# Shaping a minibinder against gamma-crystallin S

A tryptophan, grouped with isoleucines and a valine, marked the site on gamma-crystallin S, an eye lens protein, where a 64-residue minibinder rested its helix. Binder strands paired with the target's backbone on either side.

Target sequence: MSKTGAKISFFEDKNFQGRRYDCDCDCADFYSYLSRCNSIRVEGGTWAVERERERERAFACRCPQSGGQYKIQIFEKGDFSGQMHETTEDCPSIMEQFHMREINSCKVLEGAWIFHELPNYRGRQYLLDKKEYRKPIDWGATSPAVQSLRRIVE

Starting binder: PPDPNAPRLEINIPREGDRLRFRARLVRGATLAQAMRILRPVFQRPISILFLEERDGWRTYEIQ

Computed backbone of the complex, before any changes:
Amino acid sequence: MSKTGAKISFFEDKNFQGRRYDCDCDCADFYSYLSRCNSIRVEGGTWAVERERERERAFACRCPQSGGQYKIQIFEKGDFSGQMHETTEDCPSIMEQFHMREINSCKVLEGAWIFHELPNYRGRQYLLDKKEYRKPIDWGATSPAVQSLRRIVE
Amino acid sequence: PPDPNAPRLEINIPREGDRLRFRARLVRGATLAQAMRILRPVFQRPISILFLEERDGWRTYEIQ
Repeated sequence: MSKTGAKISFFEDKNFQGRRYDCDCDCADFYSYLSRCNSIRVEGGTWAVERERERERAFACRCPQSGGQYKIQIFEKGDFSGQMHETTEDCPSIMEQFHMREINSCKVLEGAWIFHELPNYRGRQYLLDKKEYRKPIDWGATSPAVQSLRRIVE
Repeated sequence: PPDPNAPRLEINIPREGDRLRFRARLVRGATLAQAMRILRPVFQRPISILFLEERDGWRTYEIQ
């Protein structure tokens, strides 16, 4: 068996200096071991960090399974109204594939996704988790302009 | 046999400056999306990122 395993390291100081915390499997509340985190190094695996409690500095890290499912619904208008399209694949041009110029709401049903301001995965990027987004500000955008989107493949 | 021990993804989060930024080194198939899965939860708000420059193998991004 290969020794290639998941490993992520969190460091208090920049440039991978100072006190460190290493994970090779899922870890709840890893931030309790550090006063701050200013650099991070991934040696193996794909990792996601999650906030365990909304108003606390309680973070967990996970090594998500590869080969997960992906599904997103995009809507022309806010609050999941207007023209709707659903995809499980990357879309390099939303105008060409869906004949939409804007996305004003969306539902990420499976996986995680990136909206791109420009076609072909260019411009400003917005990371979307598995949840419902009723308007562009809910994914951090001040404009509904989204012209490509893709899966976060692990 | 530590030849594959080099890190794939390295992130520096500077605490100084006028705007929030981070630097990432992404090699051997590592992607910006993977870095953001690690960084994004630290922020208590939705964020977007914009590529600013690449120098010496490091990419600098602005967070808004």

All structures and effects below came from a computational model and remain predictions, untested by experiment. Each step was compared with the reference, the best design up to that point. Mutated residues are always the binder's, and the partners they touch are the target's.

## Step 1: E10M, I38A, Q44Y

E10 lay against the target's F16 and formed a salt bridge with R41. I38 nestled among I8, I40, W47 and V49, while Q44 touched R51. Together, the mutations were expected to reduce affinity sharply and were dropped. The model found no reliable placement for the binder. Losing both a charge pair and hydrophobic bulk was a plausible cause, though neither loss was tested alone.

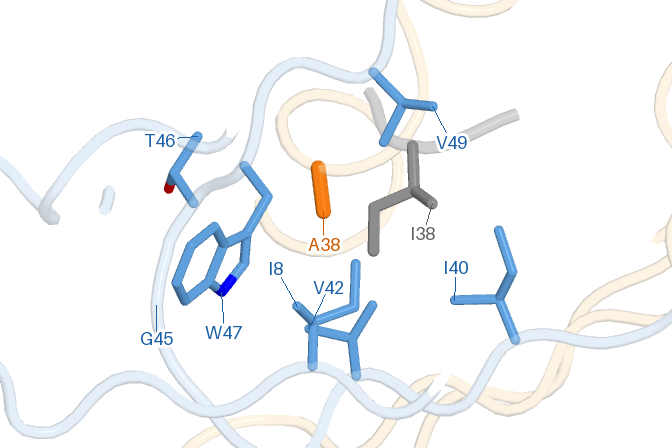
I38A beside the target's I8, I40, W47 and V49, with the old side chain gray, the new one orange and target residues blue. Dashes in these pictures mark polar contacts in a single prediction; the description keeps to bonds found in a majority of the models.

## Step 2: L50D

L50, on the binder's third strand, leaned against the target's R124. Aspartate was expected to leave affinity about the same, so the reference stood. D50 formed a salt bridge with R124, but contacts lost by the binder's R37 and P41 may have offset it.

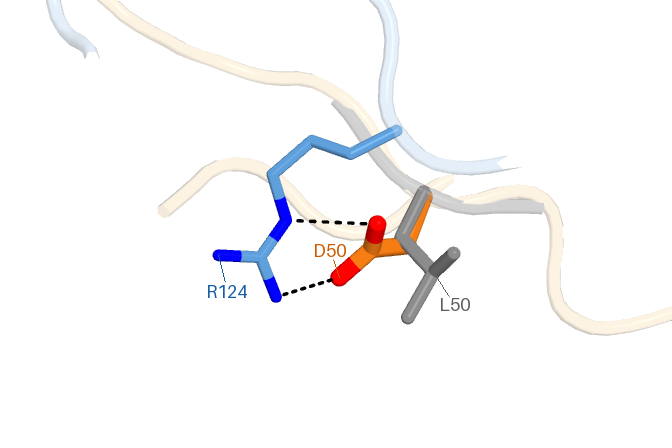
L50D beside the target's R124.

## Step 3: R37K

From the helix, R37 touched the target's A48 and I152, hydrogen-bonded to V49 through the backbone and paired with E154. Little change in affinity was expected, and lysine was not adopted. K37 kept A48 and V49 but lost I152 and E154. A new salt bridge from the binder's E62 to the target's R124 may have compensated.

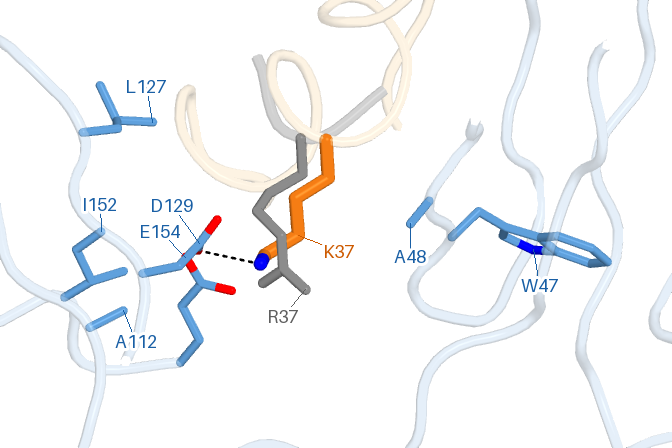
R37K near the target's A48, D129, I152 and E154.

## Step 4: A33S

A33, also in the helix, rested on the target's I152. The swap was expected to be neutral for affinity and was set aside. Serine made the same contact, probably because it is similarly small.

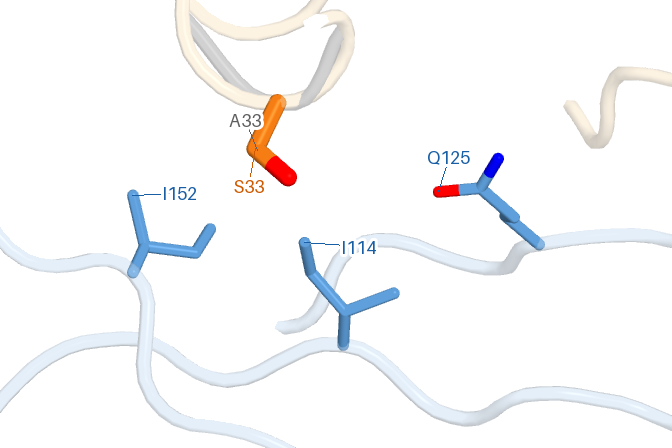
A33S near the target's I114, Q125 and I152.

## Step 5: L9M, E10Y, A33Y

L9 touched the target's V42 and bonded to its backbone, E10 engaged F16 and R41, and A33 met I152. This trio was expected to reduce affinity greatly and was discarded. No dependable binding arrangement emerged. The tyrosines may have crowded the interface or cost it the R41 salt bridge, but their effects could not be separated.

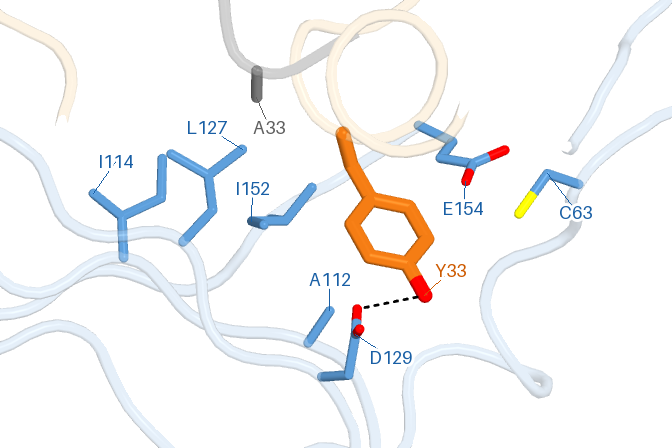
A33Y near the target's I114, L127 and I152.

## Step 6: A6S, L9M, I49A

A6, in a loop, only grazed the target's E43. L9 and I49 made backbone hydrogen bonds to V42 and Q125, respectively, and L9 also lay against V42. The combination was expected to enhance affinity and became the reference.

S6 had no stable partner, while M9 and A49 preserved the old contacts. The binder's helix, however, changed partners: R37 gave up the target's V49 and I152 and paired with D129, P41 reached F59, and the binder's V42 met F30. A better-seated helix may explain the gain, which belonged to the three mutations jointly.

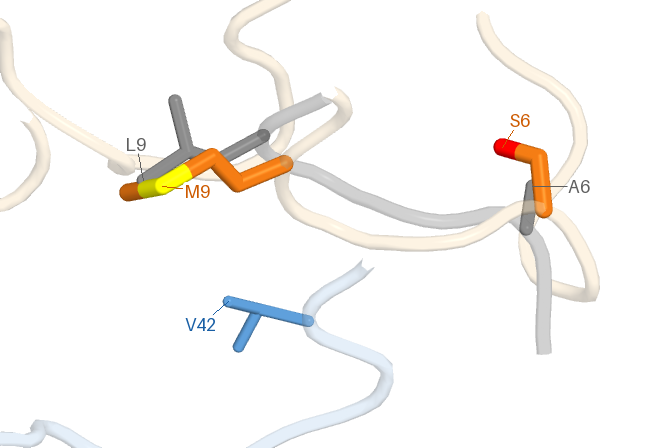
L9M and A6S with the target's V42.

## Step 7: P7H, L32S, Q44L

P7 rested on the target's R41 and E43, L32 on Q125, and Q44 on Y31. These mutations were expected to reduce affinity by a wide margin, and none was kept. The binder shifted: H7 only brushed V42 and E43, S32 hydrogen-bonded to Q125, and L44 met R51. The helix lost its links to the target's D129, F30 and Y31, which probably outweighed the new bond.

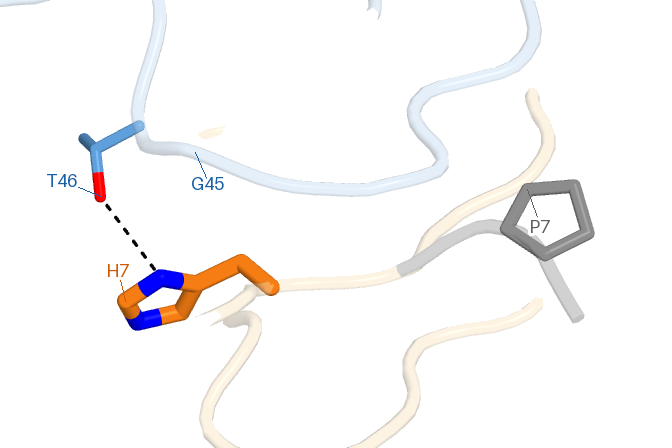
P7H near the target's G45 and T46, with the old binder overlaid on the new pose.

## Step 8: L50D

In the current reference, L50 touched the target's G123 and R124. This time aspartate was expected to reduce affinity, and it was rejected. D50 found no lasting partner, and the binder's R37 lost its salt bridge to the target's E154. Unlike in step 2, no charge pair replaced the leucine's packing, suggesting that this short side chain depended on exactly how the binder sat.

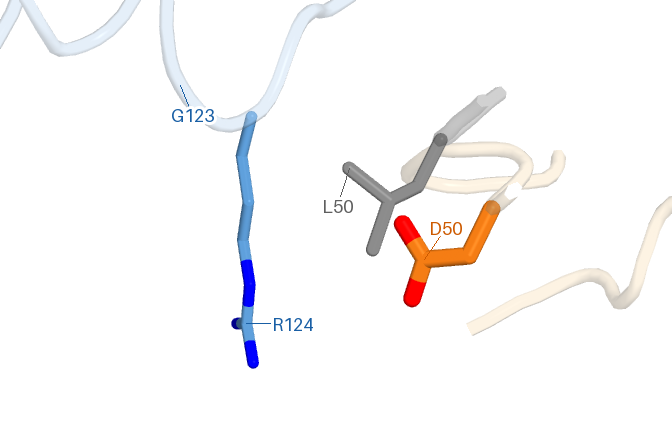
L50D beside the target's G123 and R124.

## Step 9: P41A

P41, in the helix, lay against the target's V49 and F59. Alanine was expected to enhance affinity, and this design became the reference. A41 kept only F59, while the binder's R15 gained contact with the target's N38. Proline lacks the amide hydrogen that helical bonding uses, so the benefit may have come from a more regular helix.

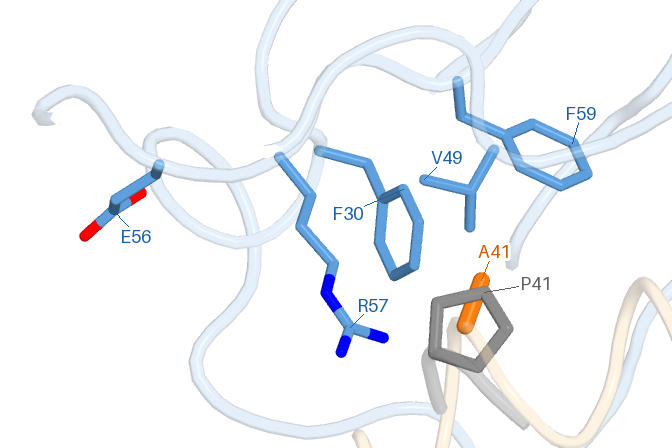
P41A near the target's F30, V49 and F59.

## Step 10: W58Y

W58, on the fourth strand, touched the target's F16. Affinity was expected to hold roughly steady with tyrosine, and the reference was retained. Y58 made no persistent contact, so this aromatic pairing apparently contributed little.

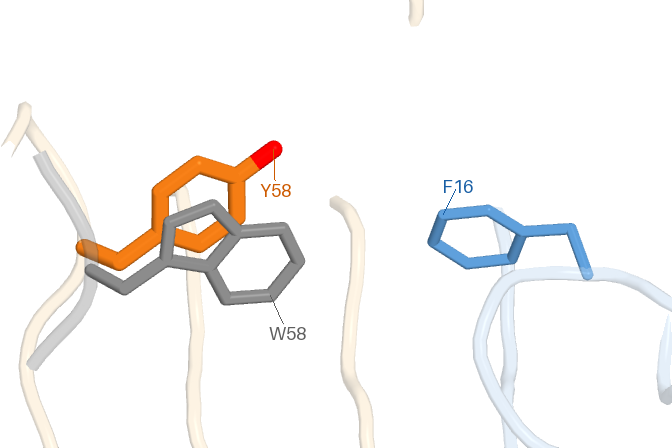
W58Y beside the target's F16.

## Step 11: P14E, L50E, Q64E

P14 had no regular partner, L50 touched the target's G123 and R124, and the terminal Q64 touched R124 and hydrogen-bonded to T142. The three glutamates were expected to enhance affinity and were carried into a new reference.

E14 stayed free of the target, and E64 only skimmed R124. E50 lay along R124 and formed a salt bridge with it, despite the target's acidic E117 nearby, while the binder's E62 lost its own bridge to R124. Glutamate may reach that arginine more easily than aspartate, but removing a strand proline could also have helped.

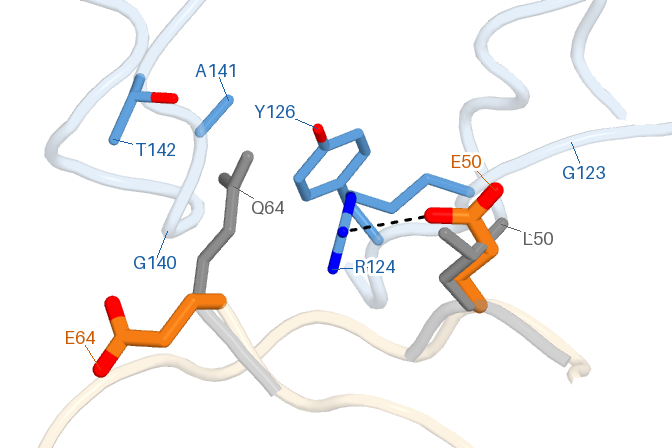
Q64E and L50E near the target's G123, R124 and T142.

## Step 12: A41Y

A41 touched the target's F59. Tyrosine was expected to make no real difference to affinity, so alanine stayed. Y41 reached F10, F30, V49 and F59 and hydrogen-bonded to the F30 backbone, while the binder's Q44 lost the target's Y31. There seemed to be room for a ring, but the extra contacts brought no predicted reward.

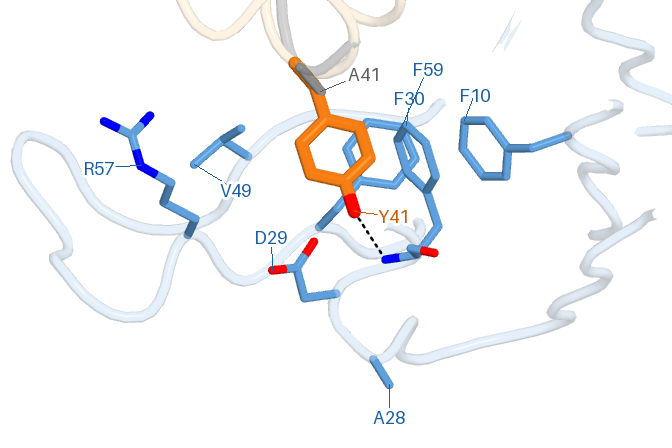
A41Y among the target's F10, F30, V49 and F59.

## Step 13: R8K, E10K, V42K

R8 touched the target's V42 and E43 and bonded to the backbones of V42 and G45. E10 engaged F16 and R41, and the binder's V42 touched F10 and C37 and made a backbone bond to Y31. The lysines were expected to reduce affinity severely and were abandoned.

K8 kept the hydrogen bonds. K10 lay against R41 with no salt bridge, and K42 lost F10, though it bonded to the C37 backbone. Positive charge beside an arginine and in a hydrophobic spot probably suited neither place.

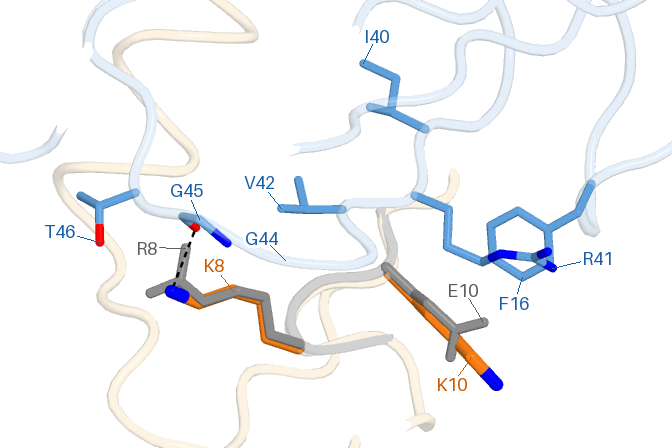
R8K and E10K near the target's F16, R41, V42 and G45.

## Step 14: I13H, R40K, E64Y

I13 lay against the target's N38 and paired with its backbone, R40 formed a salt bridge with D129, and E64 skimmed R124. A large reduction in affinity was expected, and the reference stood. H13 added a bond to the C37 backbone, K40 paired with E52 and D129, and Y64 bonded to R124. The binder's S48 lost its hold on R124, perhaps displaced by the tyrosine, but the contacts did not explain so large a drop.

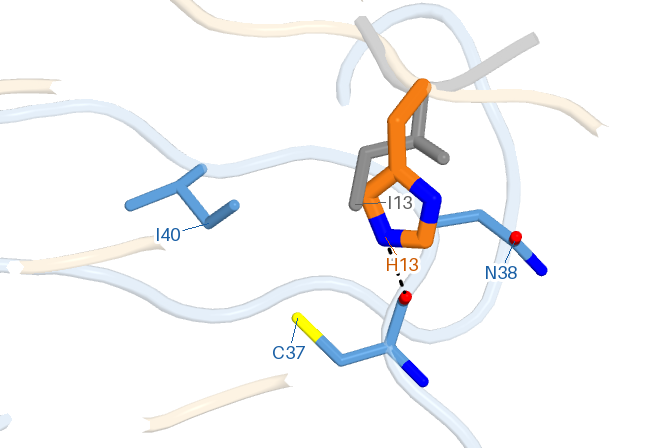
I13H near the target's C37, N38 and I40.

## Step 15: A41P

A41 contacted only the target's F59. Restoring proline was expected to reduce affinity steeply, and alanine was kept. P41 regained V49, but the binder's I38 lost F59. As in step 9, proline's disturbance of the helix seemed to matter more than its extra packing.

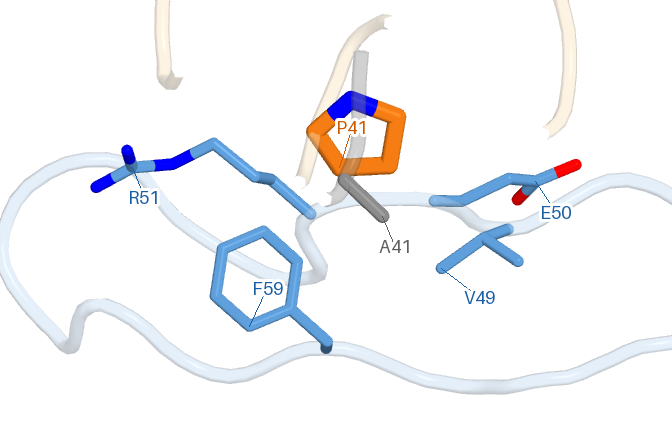
A41P near the target's V49 and F59.

## Step 16: R8V, A33Q, E64W

R8 engaged the target's V42, E43 and G45, A33 touched I152, and E64 lay at the fringe of R124. This set was expected to reduce affinity substantially and went no further. V8 kept only V42, Q33 spread onto I114, and W64 leaned on R124. The binder's S48 again lost its bond to R124, hinting that a large terminal ring interfered, although the missing R8 contacts could have mattered as much.

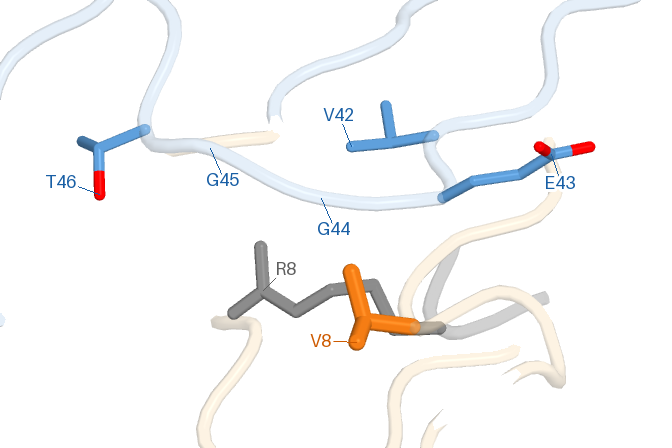
R8V near the target's V42, E43 and G45.

## Step 17: A41S

A41 rested on the target's F59. With serine, affinity was expected to fall, so the mutation was dropped. S41 kept that contact, but serine favors helices less than alanine, and its hydroxyl may have been ill suited to these hydrophobic surroundings.

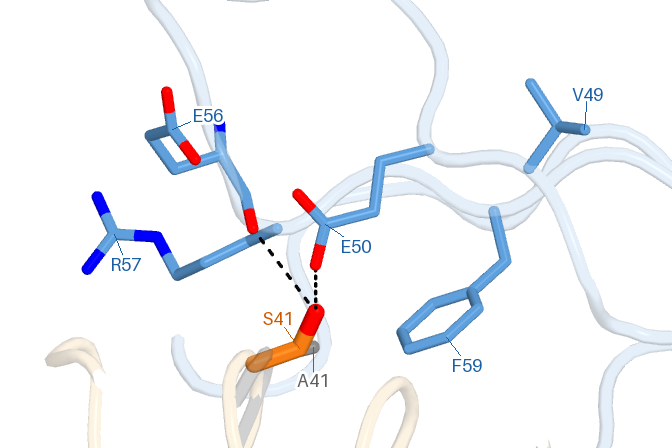
A41S near the target's V49 and F59.

## Step 18: P7N, A49R, E64A

P7 touched the target's R41 and E43, A49 paired with the Q125 backbone, and E64 grazed R124. The group was expected to reduce affinity and was not retained. N7 traded its packing for a backbone bond to G44, and A64 still only grazed R124. R49 bonded further to Q125 but approached the positively charged R150. That repulsion may have contributed, along with the lost backbone bond between the binder's R8 and the target's V42.

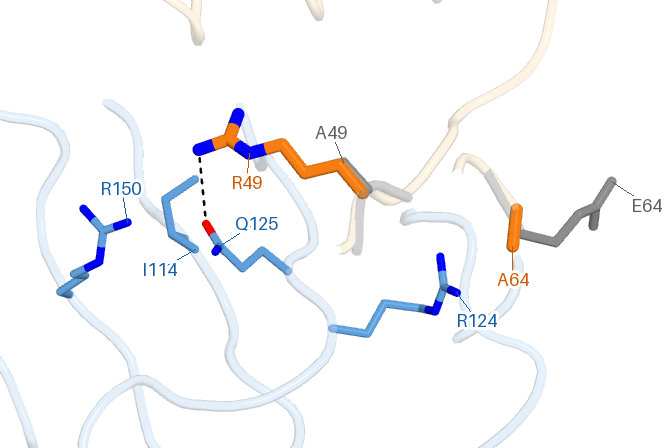
A49R and E64A near the target's R124, Q125 and R150.

## Step 19: L39Q

L39, in the helix, made only glancing contact with the target's I40. Glutamine was expected to reduce affinity, leaving the reference in place. Q39 touched I40 just as lightly, so the contacts offered no explanation; leucine may have supported the binder's own fold.

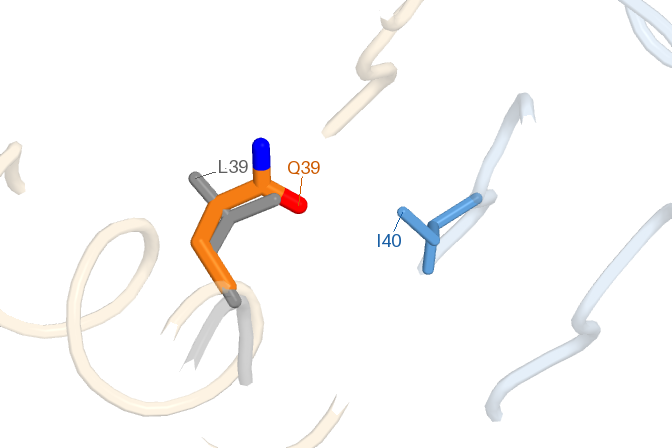
L39Q beside the target's I40.

## The final design

The best design came from step 11 and carried A6S, L9M, P14E, P41A, I49A, L50E and Q64E. It was expected to have much higher affinity than the start, and its interface was modelled with confidence.

Final binder: PPDPNSPRMEINIEREGDRLRFRARLVRGATLAQAMRILRAVFQRPISAEFLEERDGWRTYEIE

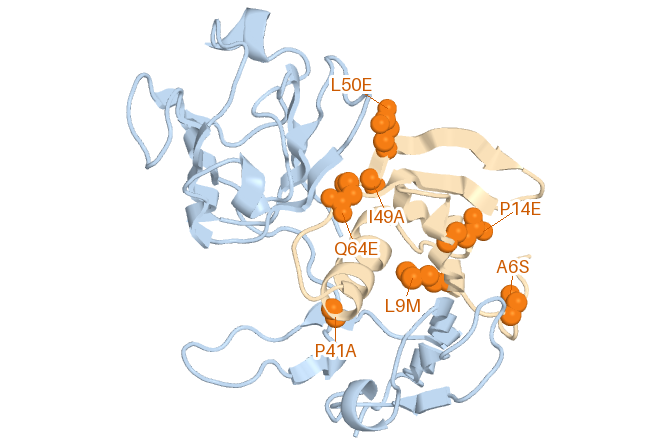
The whole final complex, with the target pale blue, the binder pale orange and side chains that differ from the start as orange spheres.

## What this target wants

The predictions favored backbone pairing on both flanks: binder positions 8, 9, 11 and 13 along the target's N38, I40 and V42, and position 49 against Q125. Between them, the helix placed hydrophobic I38 against the target's I8, I40, W47 and F59, and the binder's V42 against F10 and C37.

Charges were complementary in the best model. The binder's E10 paired with the target's R41, E50 with R124, R37 with D129 and E154, and R40 with D129. Most support for these choices came from contacts or grouped mutations.

Single mutations gave firmer guidance. At binder position 41, the predictions favored alanine, tolerated tyrosine and disfavored serine and especially proline. They preferred leucine to glutamine at 39, accepted alanine or serine at 33, and found no benefit in aspartate at 50. More tentatively, they argued against removing E10 or P7, shrinking I38, charging position 42, or placing arginine at 49 or a large aromatic residue at 64.